Researcher: A tyrosine in the target's C-terminal tail stands out at this site, beside a stretch of strands bearing leucines and histidines. The target is bacterial 5-hydroxyisourate hydrolase, and the binder is a nanobody, numbered sequentially rather than by an antibody scheme.

Target: MSLSTHVLDAVSGRPAAGVAVHLTDGAGTILATGHTDDDGRVRSFGTSLVAGIYRLRFDTGAYFTGRGVVGFYPEVVVAFEVTDADAHYHVPLLLSPYAYSTYRGS

Starting nanobody: EVQLVESGGGLVQAGGSLRLSCAASGFTYITIYSGWYRQAPGKQRVVVASIYSSGGEFYPDSVKGRFTISRDNAKNTVYLQMNSLKPEDTAVYYCAKVLGDRDDYFHWGQGTQVTVSS

Predicted structure:
């Protein structure tokens, strides 16, 4: 099983580099942390997940503050479910200062 | 192949209006996001209007109240209505899309020049 994310910045029209991301389990225990690379990706969180519900927490407030952009959300949290421990899961995020979107990526 | 083609640019006097169009083709995926961006010489490309799949819109303060994004899903076309144009609006304007079933990157048009004379 593997997990990745990709963060896009709709203000710049480019990938969002340097966004801190935390992976937690259903109880809120931090399982892994990472930062998006220059292509806006965390390609692997370096951990195996059993079936269950997990959350990715994106420190998007700090990201926008560091770029001089005023936004509404201090962070974004996306819950997802692992049902097949042998599958790859991809949890993408499109950021704007006053909106965000996630979708099922390919 | 995904293609975005902008049109409607040109030369206009300050205070005037232009309407840009962005015709999209070459995909069967759901459009998650469409946006208009501009780039002046020596500057970064920055957003001037956004429309999300939900229909929500975003405008930076520099154009809010003057620019309006809209879409015609039957024609796969996104528009930017630009009113009360100022010389500071002079730039190459690009449309961009994020598609749900493609690799999650921005897809870009080639751009259309808008020049606002004083």
């Amino acid at each position: 099983m593997s997990l990745s994310t990709h963060v896009l910045d709709a203000v710049s029209g480019r990938p969002a580099a340097g966004v801190a991301v935390h992976l937690t389990d259903g109880a809120g225990t931090i399982l892994a942390t990472g930062h998006t690379d220059d292509d806006g990706r965390v390609r692997s969180f370096g951990t195996s997940l059993v079936a269950g519900i997990y959350r990715l927490r994106f420190d998007t407030g700090a990201y926008f503050t560091g770029r001089g952009v005023v936004g509404f959300y201090p962070e974004v949290v996306v819950a997802f479910e692992v049902t097949d421990a042998d599958a790859h899961y991809h949890v993408p995020l499109l950021l704007s200062p006053y909106a965000y979107s996630t979708y099922r990526g390919s | 192949e995904v293609q975005l083609v902008e049109s409607g640019g040109g030369l206009v006097q300050a205070g005037g209006s232009l309407r840009l169009s962005c015709a999209a083709s070459g995909f069967t995926y759901i459009t998650i996001y469409s946006g208009w961006y501009r780039q002046a010489p020596g500057k970064q490309r920055v957003v001037v209007a956004s429309i999300y799949s939900s229909g929500g819109e975003f405008y930076p303060d520099s154009v809010k109240g003057r620019f309006t994004i809209s879409r015609d899903n039957a024609k796969n076309t996104v528009y930017l209505q630009m009113n009360s144009l100022k010389p500071e609006d002079t730039a190459v304007y690009y449309c961009a899309k994020v598609l749900g079933d493609r690799d999650d990157y921005f897809h870009w048009g080639q751009g259309t020049q808008v020049t606002v004379s004083s």

How do they meet?

Modeller: That tyrosine, Y103, lies against binder I32 and D104. The binder's CDR3 loop covers target H6, L8 and R14, CDR2 reaches target S96, and framework residues meet the target loop around A10 and V11. All structures and outcomes here come from computation, not laboratory measurement.

Researcher: With the starting nanobody as incumbent, what do Y33→N in CDR1 and Y105→P in CDR3 do?

Modeller: Predicted affinity falls sharply. No reliable complex emerges. Binder Y33 originally rests on target A10 and L94, while Y105 hydrogen-bonds to target D39 and R41. Losing either ring, or constraining the backbone with proline, could be responsible.

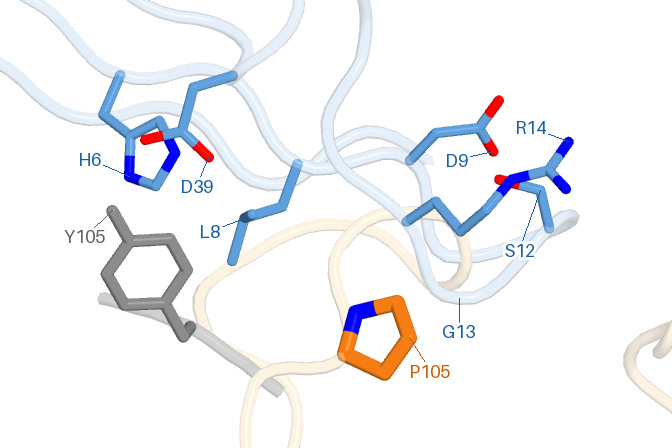
Y105→P overlaid on the earlier pose near target H6 and D39, with the old side chain gray, the new one orange and target residues blue. Throughout, dashed lines are the polar contacts of just the one model drawn; a bond that most other predictions lack is treated as absent in the text.

Researcher: What about Y52→I in CDR2, with V98→M and D103→T in CDR3?

Modeller: This is a much poorer predicted binder, with no dependable placement. Isoleucine cannot reproduce Y52's hydrogen bond to target S96, and methionine may crowd target L8, where valine sits. Binder D103 has no steady contact to lose here.

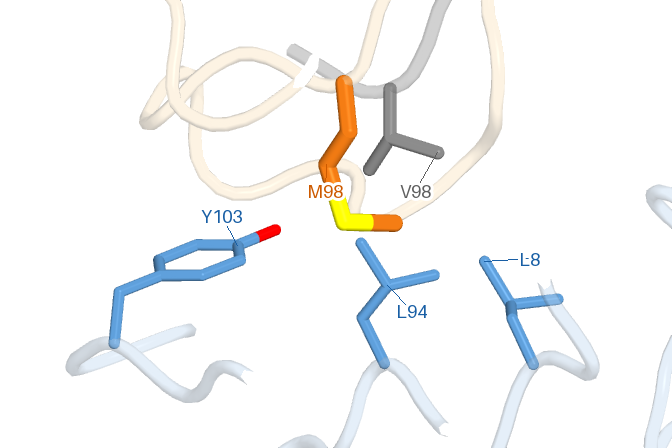
V98→M beside target L8, L94 and Y103.

Researcher: And G100→D, D103→N and F106→W, all in CDR3?

Modeller: Together they are expected to hurt. Tryptophan adds a hydrogen bond to target G13's backbone, and binder D100 gains a backbone hydrogen bond with target S106. However, binder Y105 loses target D39, and Y37 loses its packing against target A10. The larger ring may displace its neighbours.

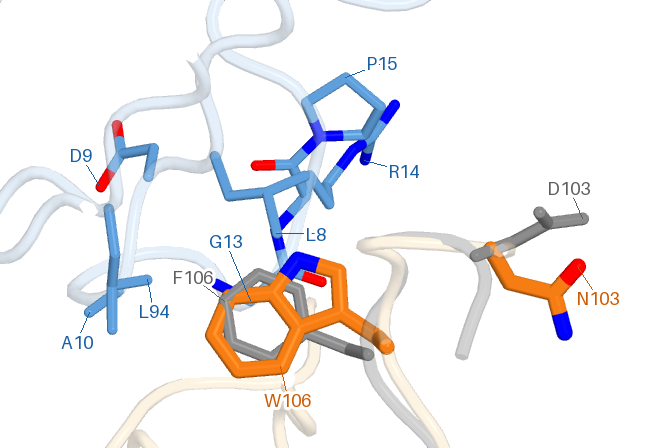
F106→W and D103→N, with target L8, G13 and R14.

Researcher: Suppose D103→Q accompanies F106→Y?

Modeller: Predicted affinity drops steeply, and the binding geometry is uncertain. Binder F106 normally nestles among target L8, D9, A10, G13 and R14, where an added hydroxyl may be hard to accommodate.

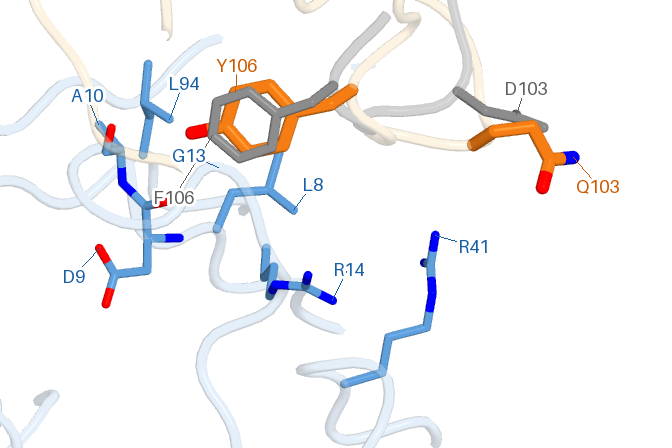
F106→Y and D103→Q, with target L8, R14 and R41.

Researcher: How do Y52→F and the CDR3 replacement R102→E fare?

Modeller: They are predicted to boost binding, and this design becomes the incumbent. Phenylalanine gives up the hydrogen bond to target S96 but lies against L94, S96 and A99, suggesting that packing matters more here. Binder F58 gains contact with target Y98, while position 102 loses a glancing contact with target S106.

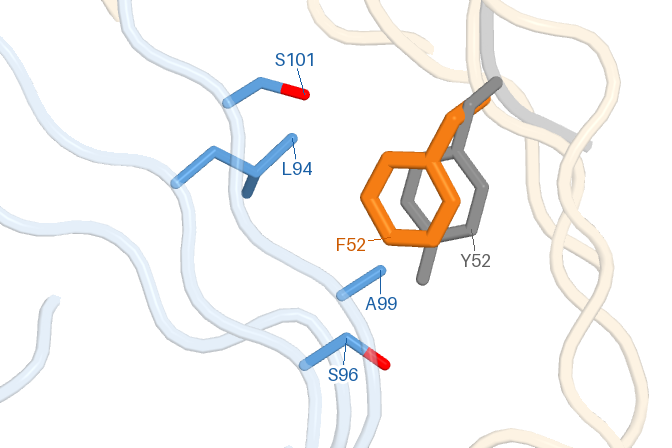
Y52→F beside target L94, S96 and A99.

Researcher: From there, what about Y33→F, F52→L and F106→Y?

Modeller: That design is expected to be a far weaker binder. Position 33 keeps its partners, and leucine trades target S96 for Y100. Binder Y106 hydrogen-bonds to the backbone of target D9 and A10, but framework V47 loses its backbone bond to target V11. Satisfying the hydroxyl may disturb the fit around that loop.

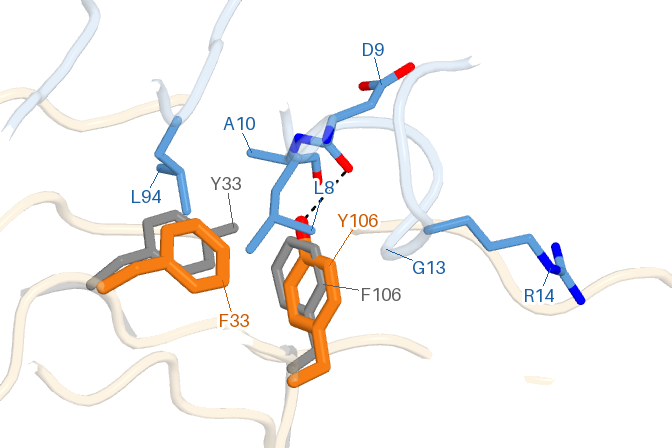
F106→Y and Y33→F near target D9, A10 and L94.

Researcher: What if Y33→F comes with F58→T in CDR2 and D104→F in CDR3?

Modeller: Predicted affinity is about unchanged, so the incumbent stays. Binder F104 exchanges aspartate's side-chain hydrogen bonds for nonpolar contact with target L8, P92, L93 and L94. Threonine loses F58's packing against target P97 and Y98, so gains and losses may cancel.

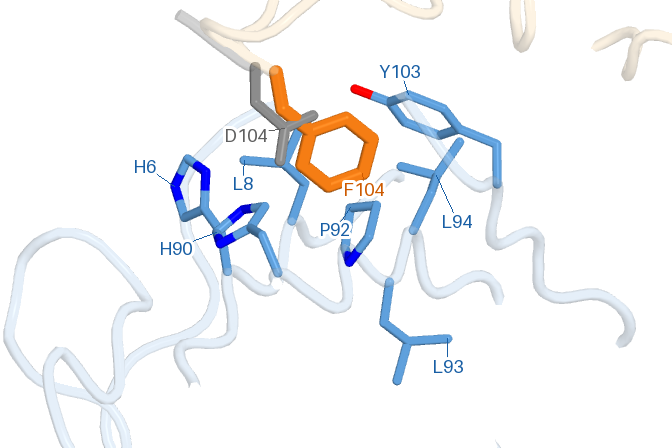
D104→F among target H6, L8, P92 and Y103.

Researcher: And F52→H, D104→P and Y105→E?

Modeller: Predicted affinity rises greatly, and all three carry forward. Proline keeps the backbone hydrogen bond with target H6 and settles against L8, P92 and Y103, a patch that seems to suit a nonpolar ring. Histidine hydrogen-bonds to target S96 and S101, while glutamate gives up Y105's bonds to target D39 and R41.

New hydrogen bonds involving backbone also link binder Y33, D101 and E102 to target A10, Y103 and S106, respectively. Proline may hold CDR3 in a helpful shape, but no replacement can take sole credit.

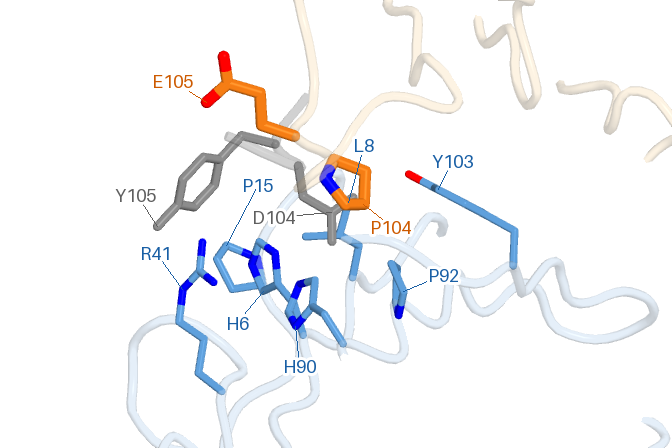
D104→P and Y105→E near target H6, L8, P92 and Y103.

Researcher: What follows from H52→F, F58→Y and G100→E?

Modeller: This is a better predicted binder and the new incumbent. Binder E100 rests against target Y103, which glycine only grazes. Phenylalanine covers histidine's patch without its hydrogen bonds, and binder Y58 keeps target P97 but loses Y98. Added packing may outweigh those losses.

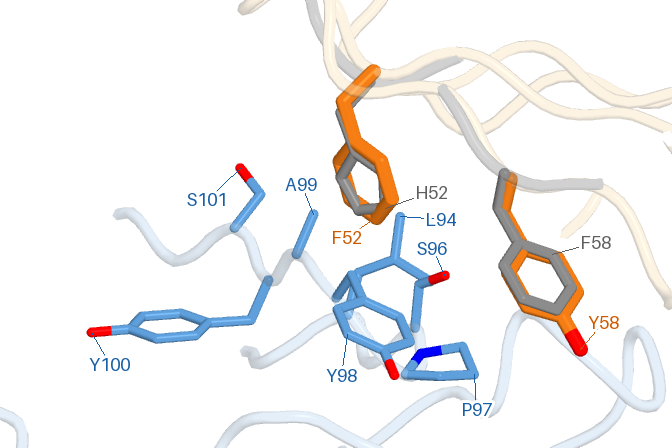
H52→F and F58→Y beside target L94, S96, P97 and S101.

Researcher: How about Y58→F, V98→R and D101→L?

Modeller: They are predicted to diminish binding severely, leaving no trustworthy pose. Binder V98 sits against target L8 and L94, probably a poor place for a long, charged arginine. Replacing binder D101 might also disturb its backbone bond with target Y103.

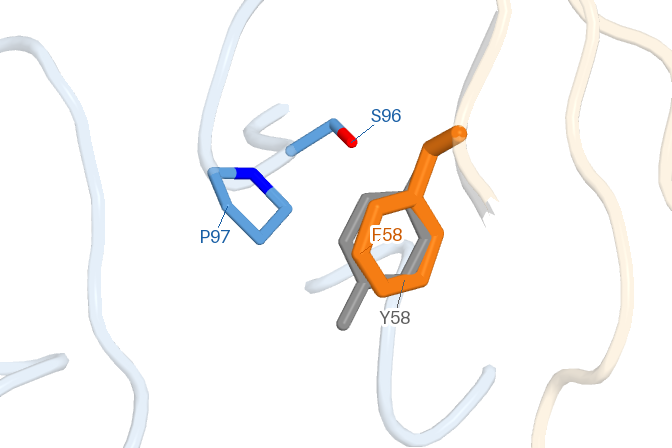
Y58→F overlaid on the earlier pose near target S96 and P97.

Researcher: And V98→K with F106→Y?

Modeller: The pair is expected to hurt badly, and the nanobody cannot be placed with confidence. Both original residues touch target L8 and L94, so adding a charge and a hydroxyl plausibly disrupts the same hydrophobic cluster.

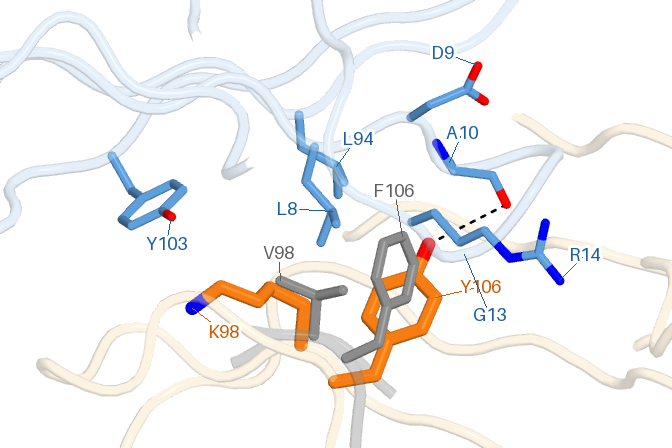
F106→Y and V98→K near target L8, A10 and L94.

Researcher: What do Y33→M, F52→V and D103→L do?

Modeller: Predicted affinity falls a long way. In this incumbent, binder D103 hydrogen-bonds to target H6 and H90 and forms a salt bridge with R41, none of which leucine can do. Methionine loses Y33's bond to target A10's backbone, and valine only brushes target A99. Any of these losses could contribute.

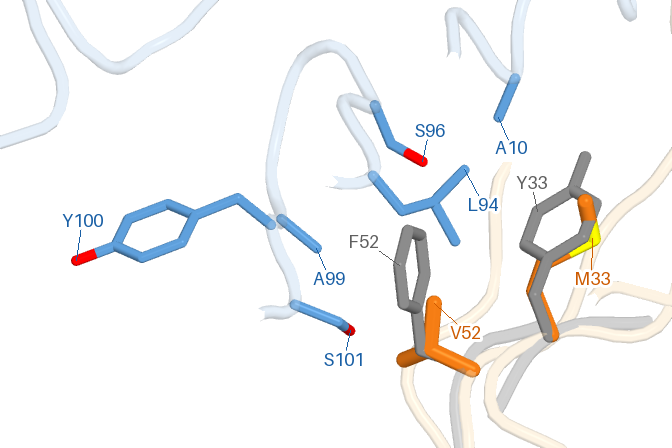
F52→V and Y33→M beside target A10, L94 and A99.

Researcher: Consider Y58→F, D101→T and E102→P.

Modeller: Predicted binding holds roughly level, and the incumbent remains. Binder F58 regains target Y98. The new threonine and proline preserve the backbone bonds with target Y103 and S106, which may explain why their side chains seem to matter little.

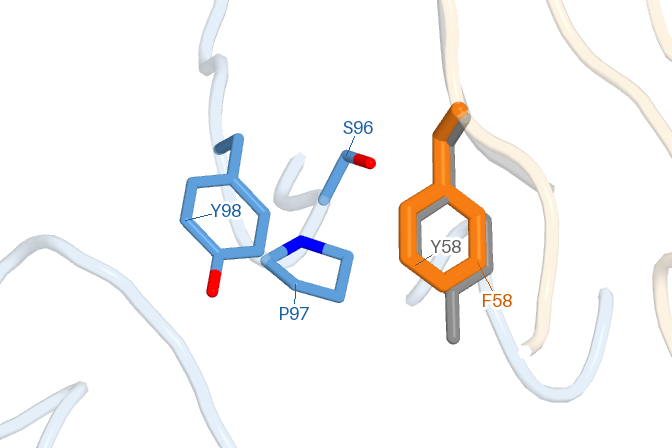
Y58→F beside target S96, P97 and Y98.

Researcher: What about F52→W with D103→Y?

Modeller: The result is expected to be a much weaker binder. Tryptophan touches the same target residues as phenylalanine, whereas tyrosine merely leans on target H90, losing aspartate's hydrogen bonds and salt bridge. That loss is the likelier cause.

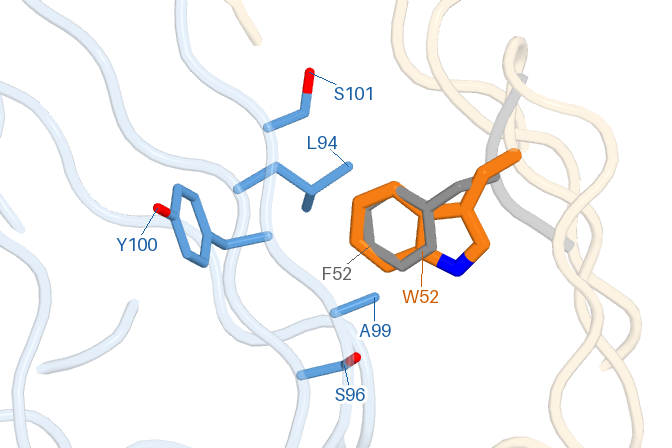
F52→W near target L94, A99 and Y100.

Researcher: And Y58→F, E100→G and D103→W?

Modeller: These are predicted to diminish binding greatly. Tryptophan lies against target R41 and H90 but cannot replace aspartate's charge pairing. Glycine loosens contact with target Y103, binder Y33 loses its bond to target A10, and binder F52 loses target Y100 and S101, suggesting a wider shift.

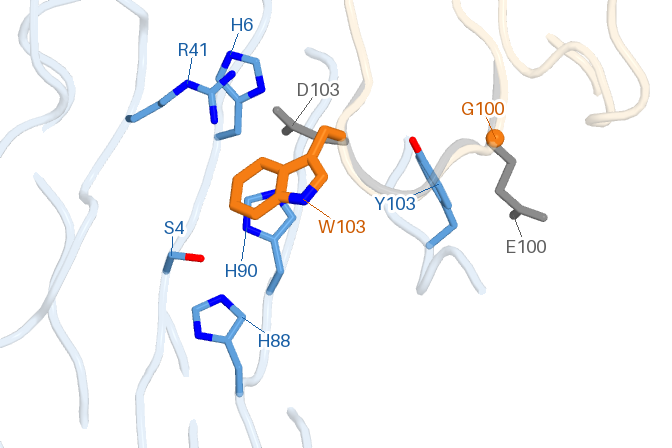
D103→W and E100→G near target H6, R41, H90 and Y103.

Researcher: How do D101→N, E102→L and F106→W compare?

Modeller: They give a poorer predicted binder. The backbone bonds with target Y103 and S106 survive, and tryptophan keeps phenylalanine's partners while bonding to the backbone of target G13 and R14. The contacts do not explain the decline.

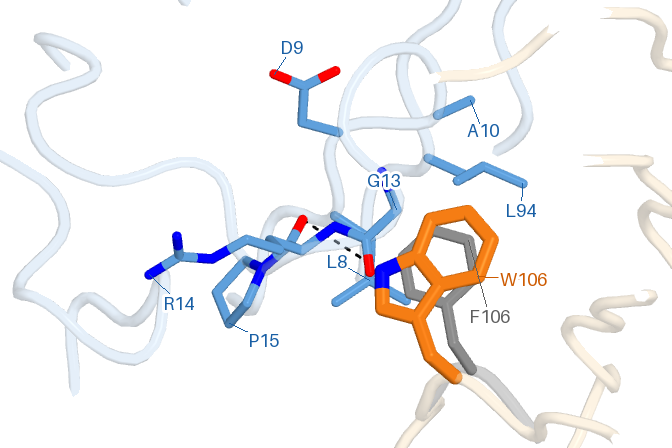
F106→W among target L8, G13, R14 and L94.

Researcher: Which design is best overall?

Modeller: The incumbent carrying Y52→F, F58→Y, G100→E, R102→E, D104→P and Y105→E. Its predicted affinity is far above the start's, and its interface is confidently modelled.

Final nanobody: EVQLVESGGGLVQAGGSLRLSCAASGFTYITIYSGWYRQAPGKQRVVVASIFSSGGEYYPDSVKGRFTISRDNAKNTVYLQMNSLKPEDTAVYYCAKVLEDEDPEFHWGQGTQVTVSS

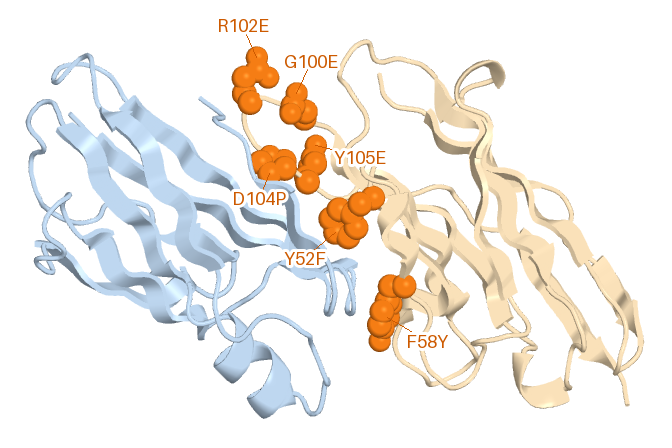
The final complex, with the target pale blue, the binder pale orange and side chains that differ from the start as orange spheres.

Researcher: What does this target want from a binder?

Modeller: The predictions favor a snug nonpolar centre with polar anchors around it, though the replacements come in groups, so individual preferences are inferred. Binder V98 and F106 cover target L8 and L94, with binder P104 against target P92 and Y103. Binder position 52 suits a moderate ring, phenylalanine or histidine, and position 103 favors aspartate facing target H6, R41 and H90.

Binder Y33, Y37 and V47 hold the backbone of target A10 and V11. Along the target's tail, binder E100 supplies packing, while positions 101 and 102 make backbone bonds and appear to tolerate some variety. Either phenylalanine or tyrosine serves at binder 58.

In the binder, the predictions disfavor long or charged side chains at 98, aliphatic ones at 52, tyrosine or tryptophan at 106 even when they add hydrogen bonds, and loss of the aspartate at 103.